Designing an antibody against a bacterial CBS domain-containing protein

The target is a bacterial CBS domain-containing protein: MKVKQIMTNPVVAVAMDDSLGKVKRIFEDTHFHHLLVVDDEKLMGVISDRDLLKALSPRIGTPAETSADLAILDRRAHQIMTRKLISLDDSASVKDAVDIFNQHSISCIPIVNKDRKPVGIVSWRDIMQELGKVTNNRG

The starting antibody Fv, numbered sequentially along each chain, is: VH: EVQLQQSGPELVKPGASVKMSCKASGYTFTSFEMHWVKQKPGQGLEWIGYIKPENGATKYNEKFKGKATLTSDKSSSTAYMELSSLTSEDSAVYYCARGRSMSYWGQGTLVTVSA VL: DIVMTQSPATLSVTPGDRVSLSCRASQSAYGTVHWYRQKSHESPRLLIKYEDMRASGIPSRFSGSGSGSDFTLSINSVEPEDVGVYYCQNNFNGPATFGSGTKLEIK

The predicted pose of the binder on its target:
């Protein structure tokens, strides 16, 4: 079984210089926990919703917010993204993804084509959902 | 490979207009902004504006509004810039450059405005 | 609305020197500064994108740093082929603006 068969697609990605305000809106509008960051259509990094939370003032959206707090939303995606990525190509097996998850403390694996363009994301949840289909089909 | 091939040099008279081209290849033309940059002889770089080929949206440096007009043709993967009401101040090399970080540049189009 | 001020205007060095080129924004730029080199009679070439990332094919002797309003391009050991004019560029919340350039020369 190939990762391309179970991966989440189409991916939602942001540009390197997109604002944290835009990143925040995407996380609020979706159920995604990770966004890919791209430049020149190539994968450059990943931002988790947890990464965003750490970067923002807890006062944003409250009566205590200041103009300085709101200015943090003008920071750029590349400033908070994780740059050292472990990725797989779309021909990789689900076992390759499982091995990576078992060897590393990461929450998702970006899937790229041979040109380094992102084509999907694989999480433990994607793997567990596929296992759920196999067990249900045996019933 | 990404390539931006610009049209050849232009010798034009004051008051005329000139339209130059930037033909893109090696990538999906509609996926990237095309920027235009002016460089007078012996001088620095000056941003003119960009066009988004996907929808035709443009943004201009205020200095070049009314001077430059940016268009594109998706079917030929070509961006265009027209300069109007030419004066000697418009004599320069004009570059096209692809993307938000201007990662690829054309070879430049020399425009010489001479009586 | 952001003005990018580069210094020095000209820098004369000996091969092997470590050099730093400065770029200052008129207000906080929040991290969208790119650096280009233009050799004589050539188009500009992207060296450093997004303050500190080397563009593809750029030697490791080039590095970028800075945040807010102060940005630096460093060349660890200058080589003769590094002669040219270096430009910083910012496009945060306004029109893209280039600095005036720093000309790098070999003594």
């Amino acid at each position: 079984m190939k990762v391309k068969q179970i991966m989440t697609n189409p991916v939602v990605a942001v540009a390197m210089d997109d604002s944290l305000g835009k990143v925040k809106r995407i996380f609020e509008d979706t159920h995604f926990h990770h966004l890919l960051v791209v430049d020149d259509e190539k994968l450059m990094g990943v931002i988790s919703d947890r990464d965003l939370l750490k970067a923002l003032s807890p006062r944003i959206g409250t009566p205590a917010e200041t103009s300085a707090d709101l200015a943090i939303l003008d920071r750029r995606a590349h400033q908070i993204m994780t740059r050292k990525l472990i990725s797989l190509d779309d021909s990789a097996s689900v076992k390759d993804a499982v091995d990576i998850f078992n060897q590393h403390s990461i929450s998702c694996i970006p899937i790229v084509n041979k040109d380094r363009k992102p084509v999907g994301i694989v999480s433990w949840r994607d793997i567990m959902q596929e296992l759920g289909k196999v067990t249900n089909n045996r019933g | 490979e990404v390539q931006l091939q610009q049209s050849g040099p232009e010798l034009v008279k004051p008051g005329a207009s000139v339209k130059m081209s930037c033909k893109a290849s090696g990538y999906t033309f509609t996926s990237f902004e095309m920027h235009w940059v002016k460089q007078k002889p012996g001088q620095g770089l000056e941003w003119i504006g960009y066009i988004k080929p996907e929808n035709g949206a443009t943004k201009y440096n205020e200095k070049f509004k009314g001077k430059a007009t940016l268009t594109s043709d998706k079917s030929s993967s070509t961006a265009y810039m027209e300069l109007s009401s030419l004066t000697s101040e418009d004599s320069a090399v004009y570059y096209c450059a692809r993307g938000r970080s201007m990662s690829y540049w054309g070879q430049g189009t020399l425009v010489t405005v001479s009586a | 609305d952001i003005v990018m001020t580069q210094s020095p205007a000209t820098l004369s060095v000996t091969p092997g020197d470590r050099v730093s080129l400065s770029c200052r924004a008129s207000q906080s730029a929040y991290g969208t500064v790119h650096w280009y080199r233009q050799k004589s009679h050539e188009s500009p070439r992207l060296l450093i994108k997004y303050e500190d990332m080397r563009a593809s094919g750029i030697p490791s002797r080039f590095s970028g740093s800075g945040s807010g309003s102060d940005f630096t391009l460093s060349i660890n050991s200058v080589e003769p082929e590094d002669v040219g004019v270096y430009y910083c560029q910012n496009n945060f919340n306004g029109p893209a603006t280039f600095g005036s350039g720093t000309k790098l020369e070999i003594k």

All structures here are computed, so every effect on binding is a prediction rather than a measurement.

1. What happens with Y to H at position 50 of VL, in CDR-L2? The mutant underperforms the starting design in silico by a wide margin. The tyrosine lies against target M16, D39 and H78 and forms a hydrogen bond with D39. With histidine, the antibody has no reliable modeled placement, so its new contacts cannot be read. Histidine is also aromatic and can form hydrogen bonds, but its smaller ring may not span the same surface. The starting sequence remains the working design.

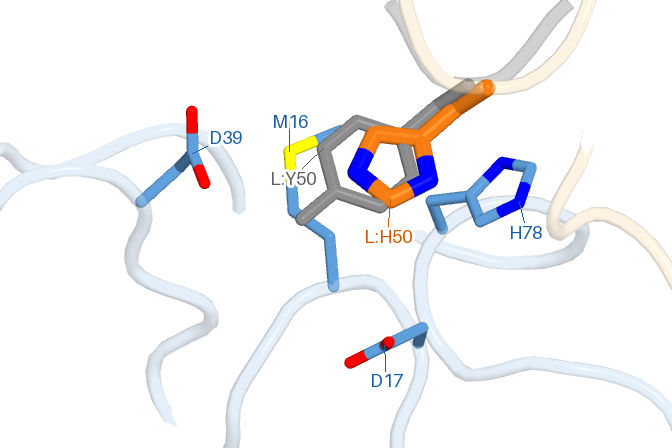
The close-up shows Y to H at VL position 50, with the old side chain in gray, the new one in orange, and target M16, D17, D39 and H78 in blue. Dashes in these pictures mark polar contacts in a single prediction; only those that persist from model to model count as bonds in the text.

2. How does Y to S at position 50 of VL fare? It is predicted to weaken binding greatly, and the way the partners meet becomes uncertain. Serine keeps a hydroxyl but holds it close to the backbone. It probably cannot reach target D39 as tyrosine does, and it has no ring to cover target M16 and H78. The tyrosine stays.

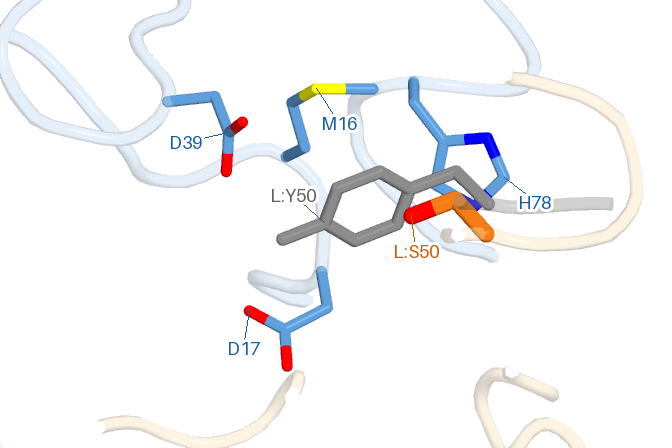
Y to S at VL position 50 is shown with target M16, D17, D39 and H78.

3. What does Y to N at position 50 of VL do? This mutant is expected to be a much weaker binder than the working design, and it too lacks a trustworthy bound structure. An amide can in principle donate a hydrogen bond to an aspartate such as target D39. Asparagine is short and polar, however, which suggests that hydrogen-bonding ability is not enough without reach and nonpolar surface. The replacement is dropped.

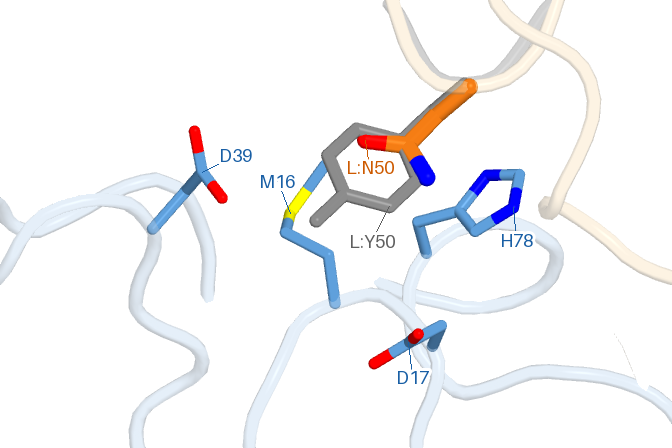
Y to N at VL position 50 is shown with target M16, D17, D39 and H78, with the mutant laid onto the working design's pose.

4. What follows from N to K at position 91 of VL, in CDR-L3? The mutant outperforms the working design in silico. The asparagine only grazes target D17, whereas the longer, positively charged lysine forms a salt bridge with it. Nearby, VL N93 gains a hydrogen bond to target R76. The likely explanation is that a marginal contact becomes a charge pair on an acidic stretch of loop, which VH R100 already engages through target D17 and D18. VL K91 joins the working design.

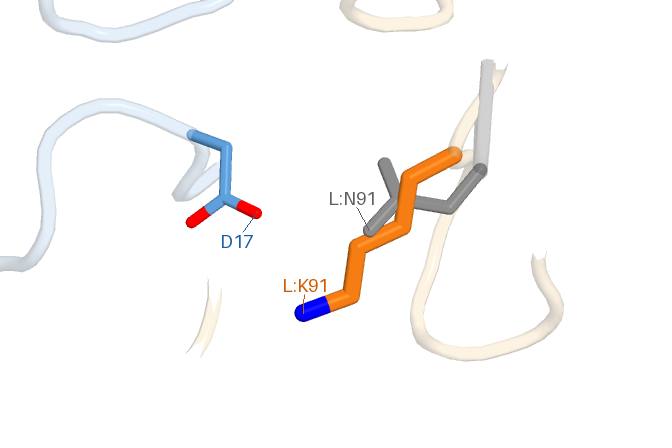
N to K at VL position 91 is shown with target D17.

5. What is the effect of F to L at position 92 of VL, the next residue in CDR-L3? Predicted binding is about unchanged. In the working design the phenylalanine rests against target R76, while the leucine makes no lasting contact with the target. Aromatic rings often pair well with arginine, but this contact appears to contribute little, since it can go at no clear cost. The working design keeps F92.

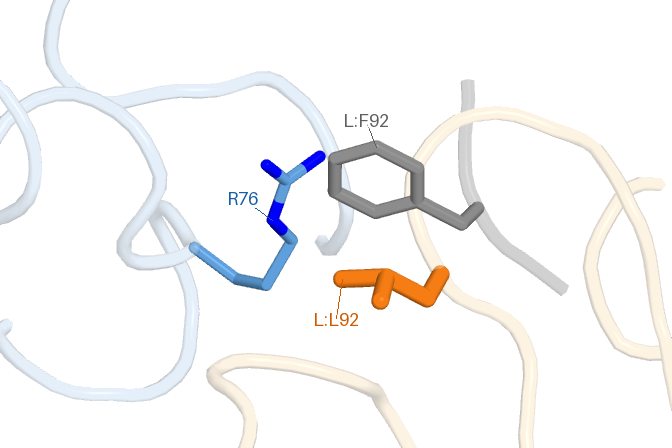
F to L at VL position 92 is shown with target R76.

6. How does E to Y at position 51 of VL, in CDR-L2, compare? It performs about as well as the working design in silico. The glutamate makes only slight contact with target H78, on a helix, whereas the tyrosine settles against it, and VL Y30 gains a backbone hydrogen bond to the same histidine. Elsewhere, VL Y50 loses its packing against target D39, VL K91 its salt bridge to target D17, and VL N93 its hydrogen bond to target R76. The gains and losses plausibly cancel, which is a reason to look at the whole interface when judging a new contact. E51 is retained.

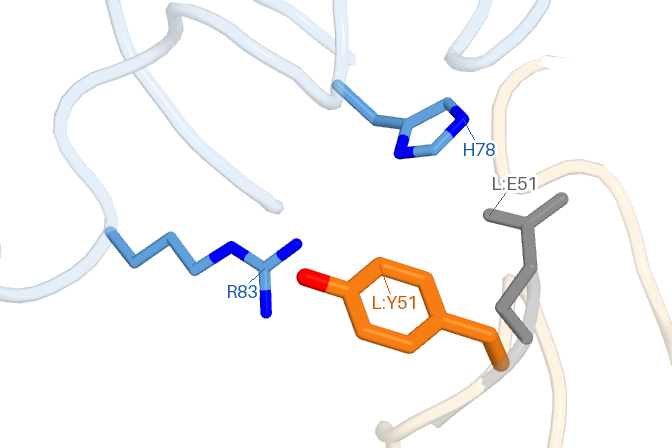
E to Y at VL position 51 is shown with target H78 and R83.

7. What comes of S to W at position 101 of VH, in CDR-H3? The replacement is computed to be strongly unfavorable. The serine sits at the edge of contact with target D39 and D40, and the tryptophan mutant yields no dependable model of the complex. A bulky, mostly nonpolar ring may crowd these aspartates and their antibody partners, though no structure is firm enough to confirm that. A light contact evidently need not mean spare room. The serine remains.

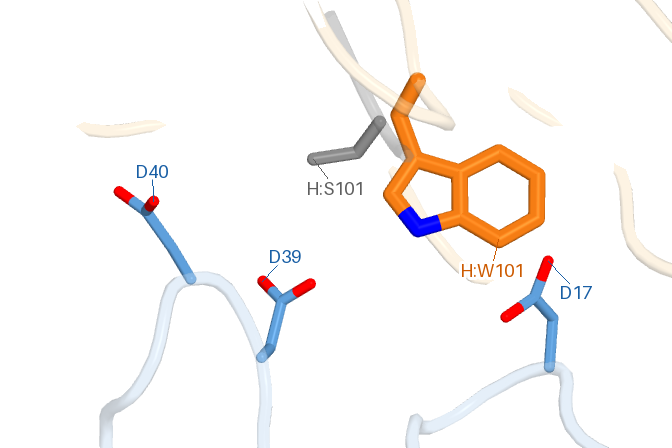
S to W at VH position 101 is shown with target D17, D39 and D40.

8. What happens with Y to V at position 50 of VL? The mutant is expected to be a far weaker binder than the working design, with its position on the target left in doubt. Valine is nonpolar, but it is short and branched and cannot make tyrosine's hydrogen bond to target D39. Hydrophobic character alone seems insufficient when the side chain lacks the length to cover target M16 and H78. Y50 stays.

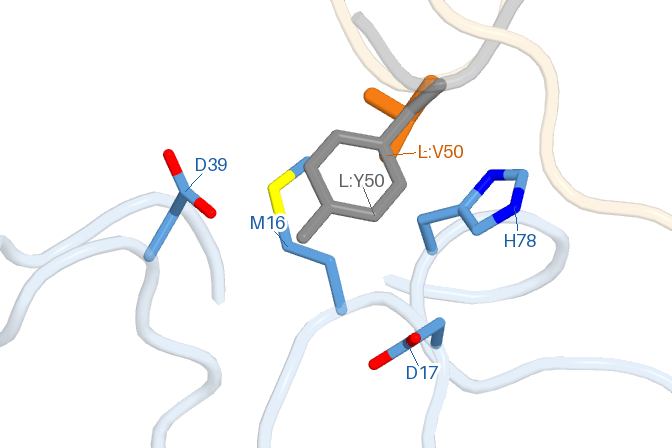
Y to V at VL position 50 is shown with target M16, D17, D39 and H78.

9. How does D to P at position 52 of VL, in CDR-L2, turn out? It is predicted to weaken binding. The aspartate forms a salt bridge with R83 in a target loop, and the proline hardly meets that arginine. Losing the charge pair is the simplest explanation. Proline also restricts the backbone, and this mutant cannot separate the two effects. The working design keeps D52.

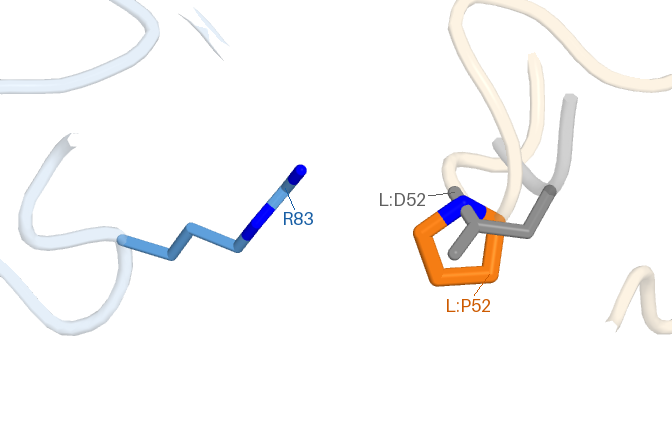
D to P at VL position 52 is shown with target R83.

10. What does R to N at position 98 of VH, at the base of CDR-H3, do? The mutant underperforms the working design in silico. The arginine makes a salt bridge with target D40, while the shorter, neutral asparagine holds no persistent contact with the target. This acidic loop appears to favor a partner with both length and positive charge. R98 is kept.

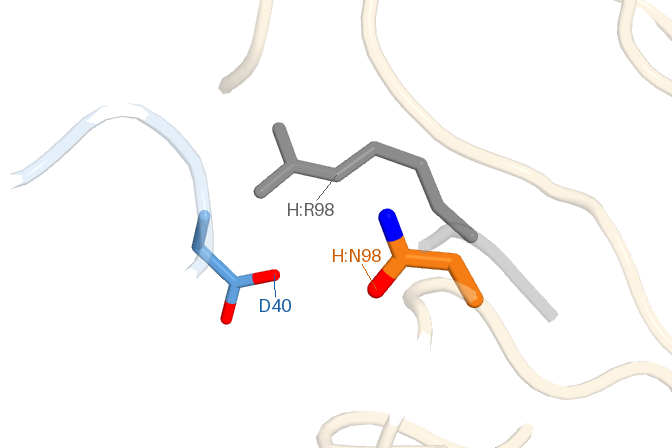
R to N at VH position 98 is shown with target D40.

11. What is the effect of Y to M at position 50 of VL? It is computed to be unfavorable, though without the severe drop seen for histidine, serine, asparagine and valine. Methionine still lies against target M16 and H78 and also touches target D17. It gives up both the packing and the hydrogen bond that tyrosine makes with target D39, although VL K49 now leans against that residue. Taken together, these mutants suggest that a long, largely nonpolar side chain preserves the binding arrangement, and that tyrosine's ring and distant hydroxyl add to it. The tyrosine is retained.

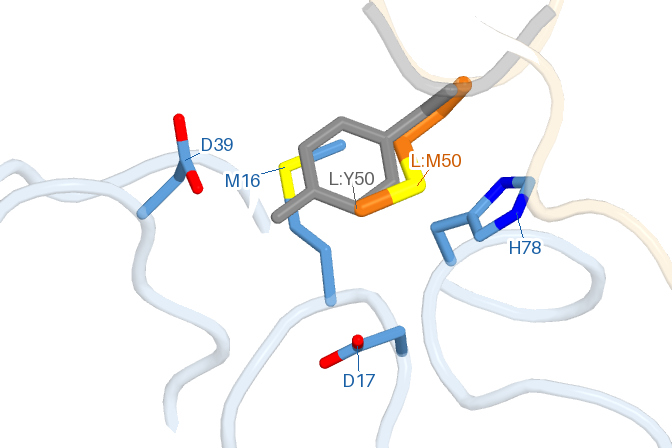
Y to M at VL position 50 is shown with target M16, D17, D39 and H78.

12. What follows from F to L at position 32 of VH, in CDR-H1? The mutant is expected to be a stronger binder than the working design. The phenylalanine touches target D40 and E41, and the leucine touches only D40. However, VH S31 now contacts target E41, and VH S101 gains a hydrogen bond to target D39. The smaller side chain may let this acidic stretch settle closer to the serines, whose hydroxyls suit carboxylates better than a nonpolar ring does. If so, the benefit comes through the neighbors. VH L32 is carried forward alongside VL K91.

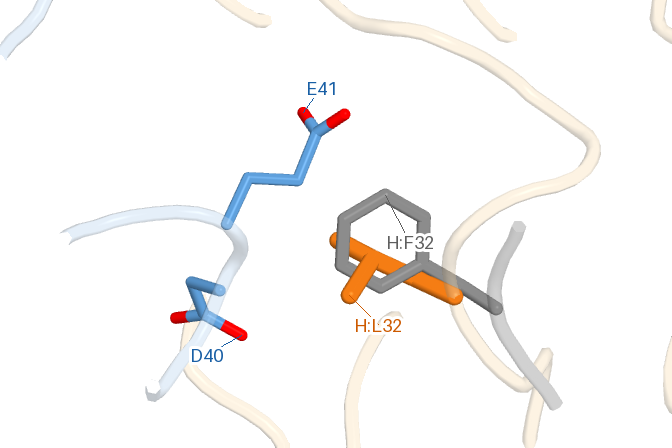
F to L at VH position 32 is shown with target D40 and E41.

13. How does Y to K at position 30 of VL, in CDR-L1, fare? The replacement is computed to be roughly neutral. The tyrosine lies along target D74 and R75 and has a backbone hydrogen bond with target R76. Lysine keeps that bond but loses the packing. Meanwhile, VL G31 gains a backbone hydrogen bond to target R76, and VL E51 forms a salt bridge with the same arginine. These new polar contacts may make up for the missing ring. Y30 stays in the working design.

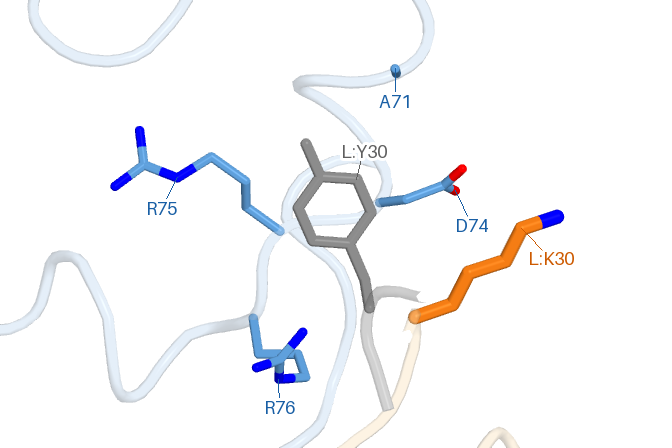
Y to K at VL position 30 is shown with target A71, D74, R75 and R76.

14. What comes of A to D at position 57 of VH, in CDR-H2? There is no appreciable change in predicted binding. Neither the alanine nor the aspartate keeps any contact with the target, so the added charge presumably has nothing close enough to attract or repel. The working design keeps A57.

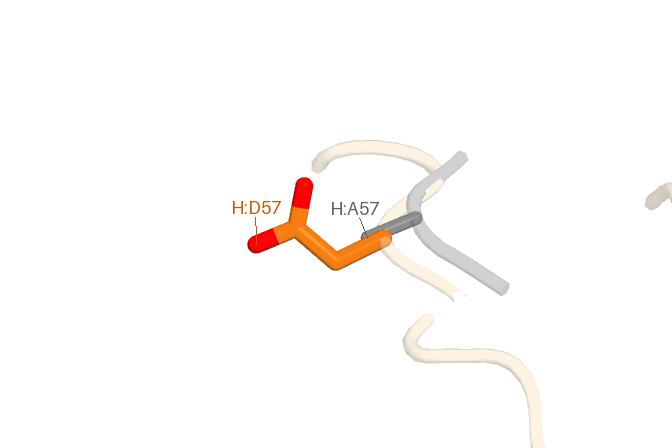
A to D at VH position 57 is shown, with no target residue near enough to be drawn.

The best design overall carries two replacements, N to K at position 91 of VL and F to L at position 32 of VH. It far outperforms the starting design in silico, and its interface is modeled with confidence.

Its sequence is: VH: EVQLQQSGPELVKPGASVKMSCKASGYTFTSLEMHWVKQKPGQGLEWIGYIKPENGATKYNEKFKGKATLTSDKSSSTAYMELSSLTSEDSAVYYCARGRSMSYWGQGTLVTVSA VL: DIVMTQSPATLSVTPGDRVSLSCRASQSAYGTVHWYRQKSHESPRLLIKYEDMRASGIPSRFSGSGSGSDFTLSINSVEPEDVGVYYCQNKFNGPATFGSGTKLEIK

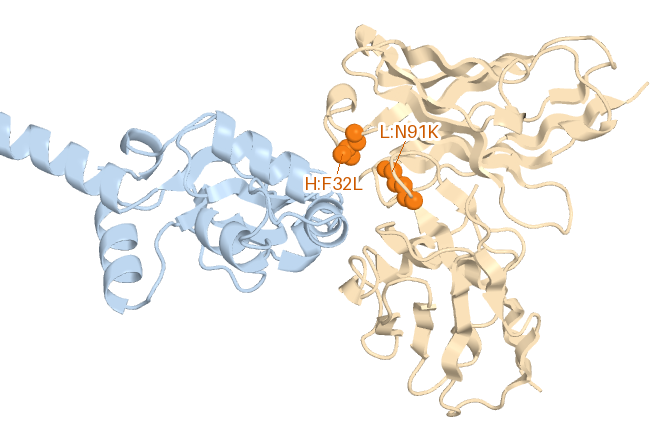
The whole final complex is shown with the target in pale blue, the antibody in pale orange, and the side chains that differ from the start as orange spheres.

For this target, the predictions favor a central aromatic side chain surrounded by well-matched charges. VL position 50 is best served by tyrosine, which covers target M16, D17, D39 and H78 and forms a hydrogen bond with D39. The acidic patches favor long, positive side chains, with VL K91 at target D17 and VH R98 at target D40. Target R83 favors an acidic partner, VL D52. VH R100 pairs with target D17 and D18, VL K49 pairs with target D39, and VL M53 lies against target M16, M44 and R83, although these antibody positions are not tested by replacement.

Beside target D39, D40 and E41, the models prefer modest side chains: leucine over phenylalanine at VH position 32, with VH S31, S101 and S103 supplying hydrogen bonds. VL positions 30, 51 and 92 and VH position 57 each tolerate the replacement tried, without a clear gain. The predictions argue against smaller side chains at VL position 50, a bulky ring at VH position 101, and replacements that break the salt bridges at VL position 52 or VH position 98.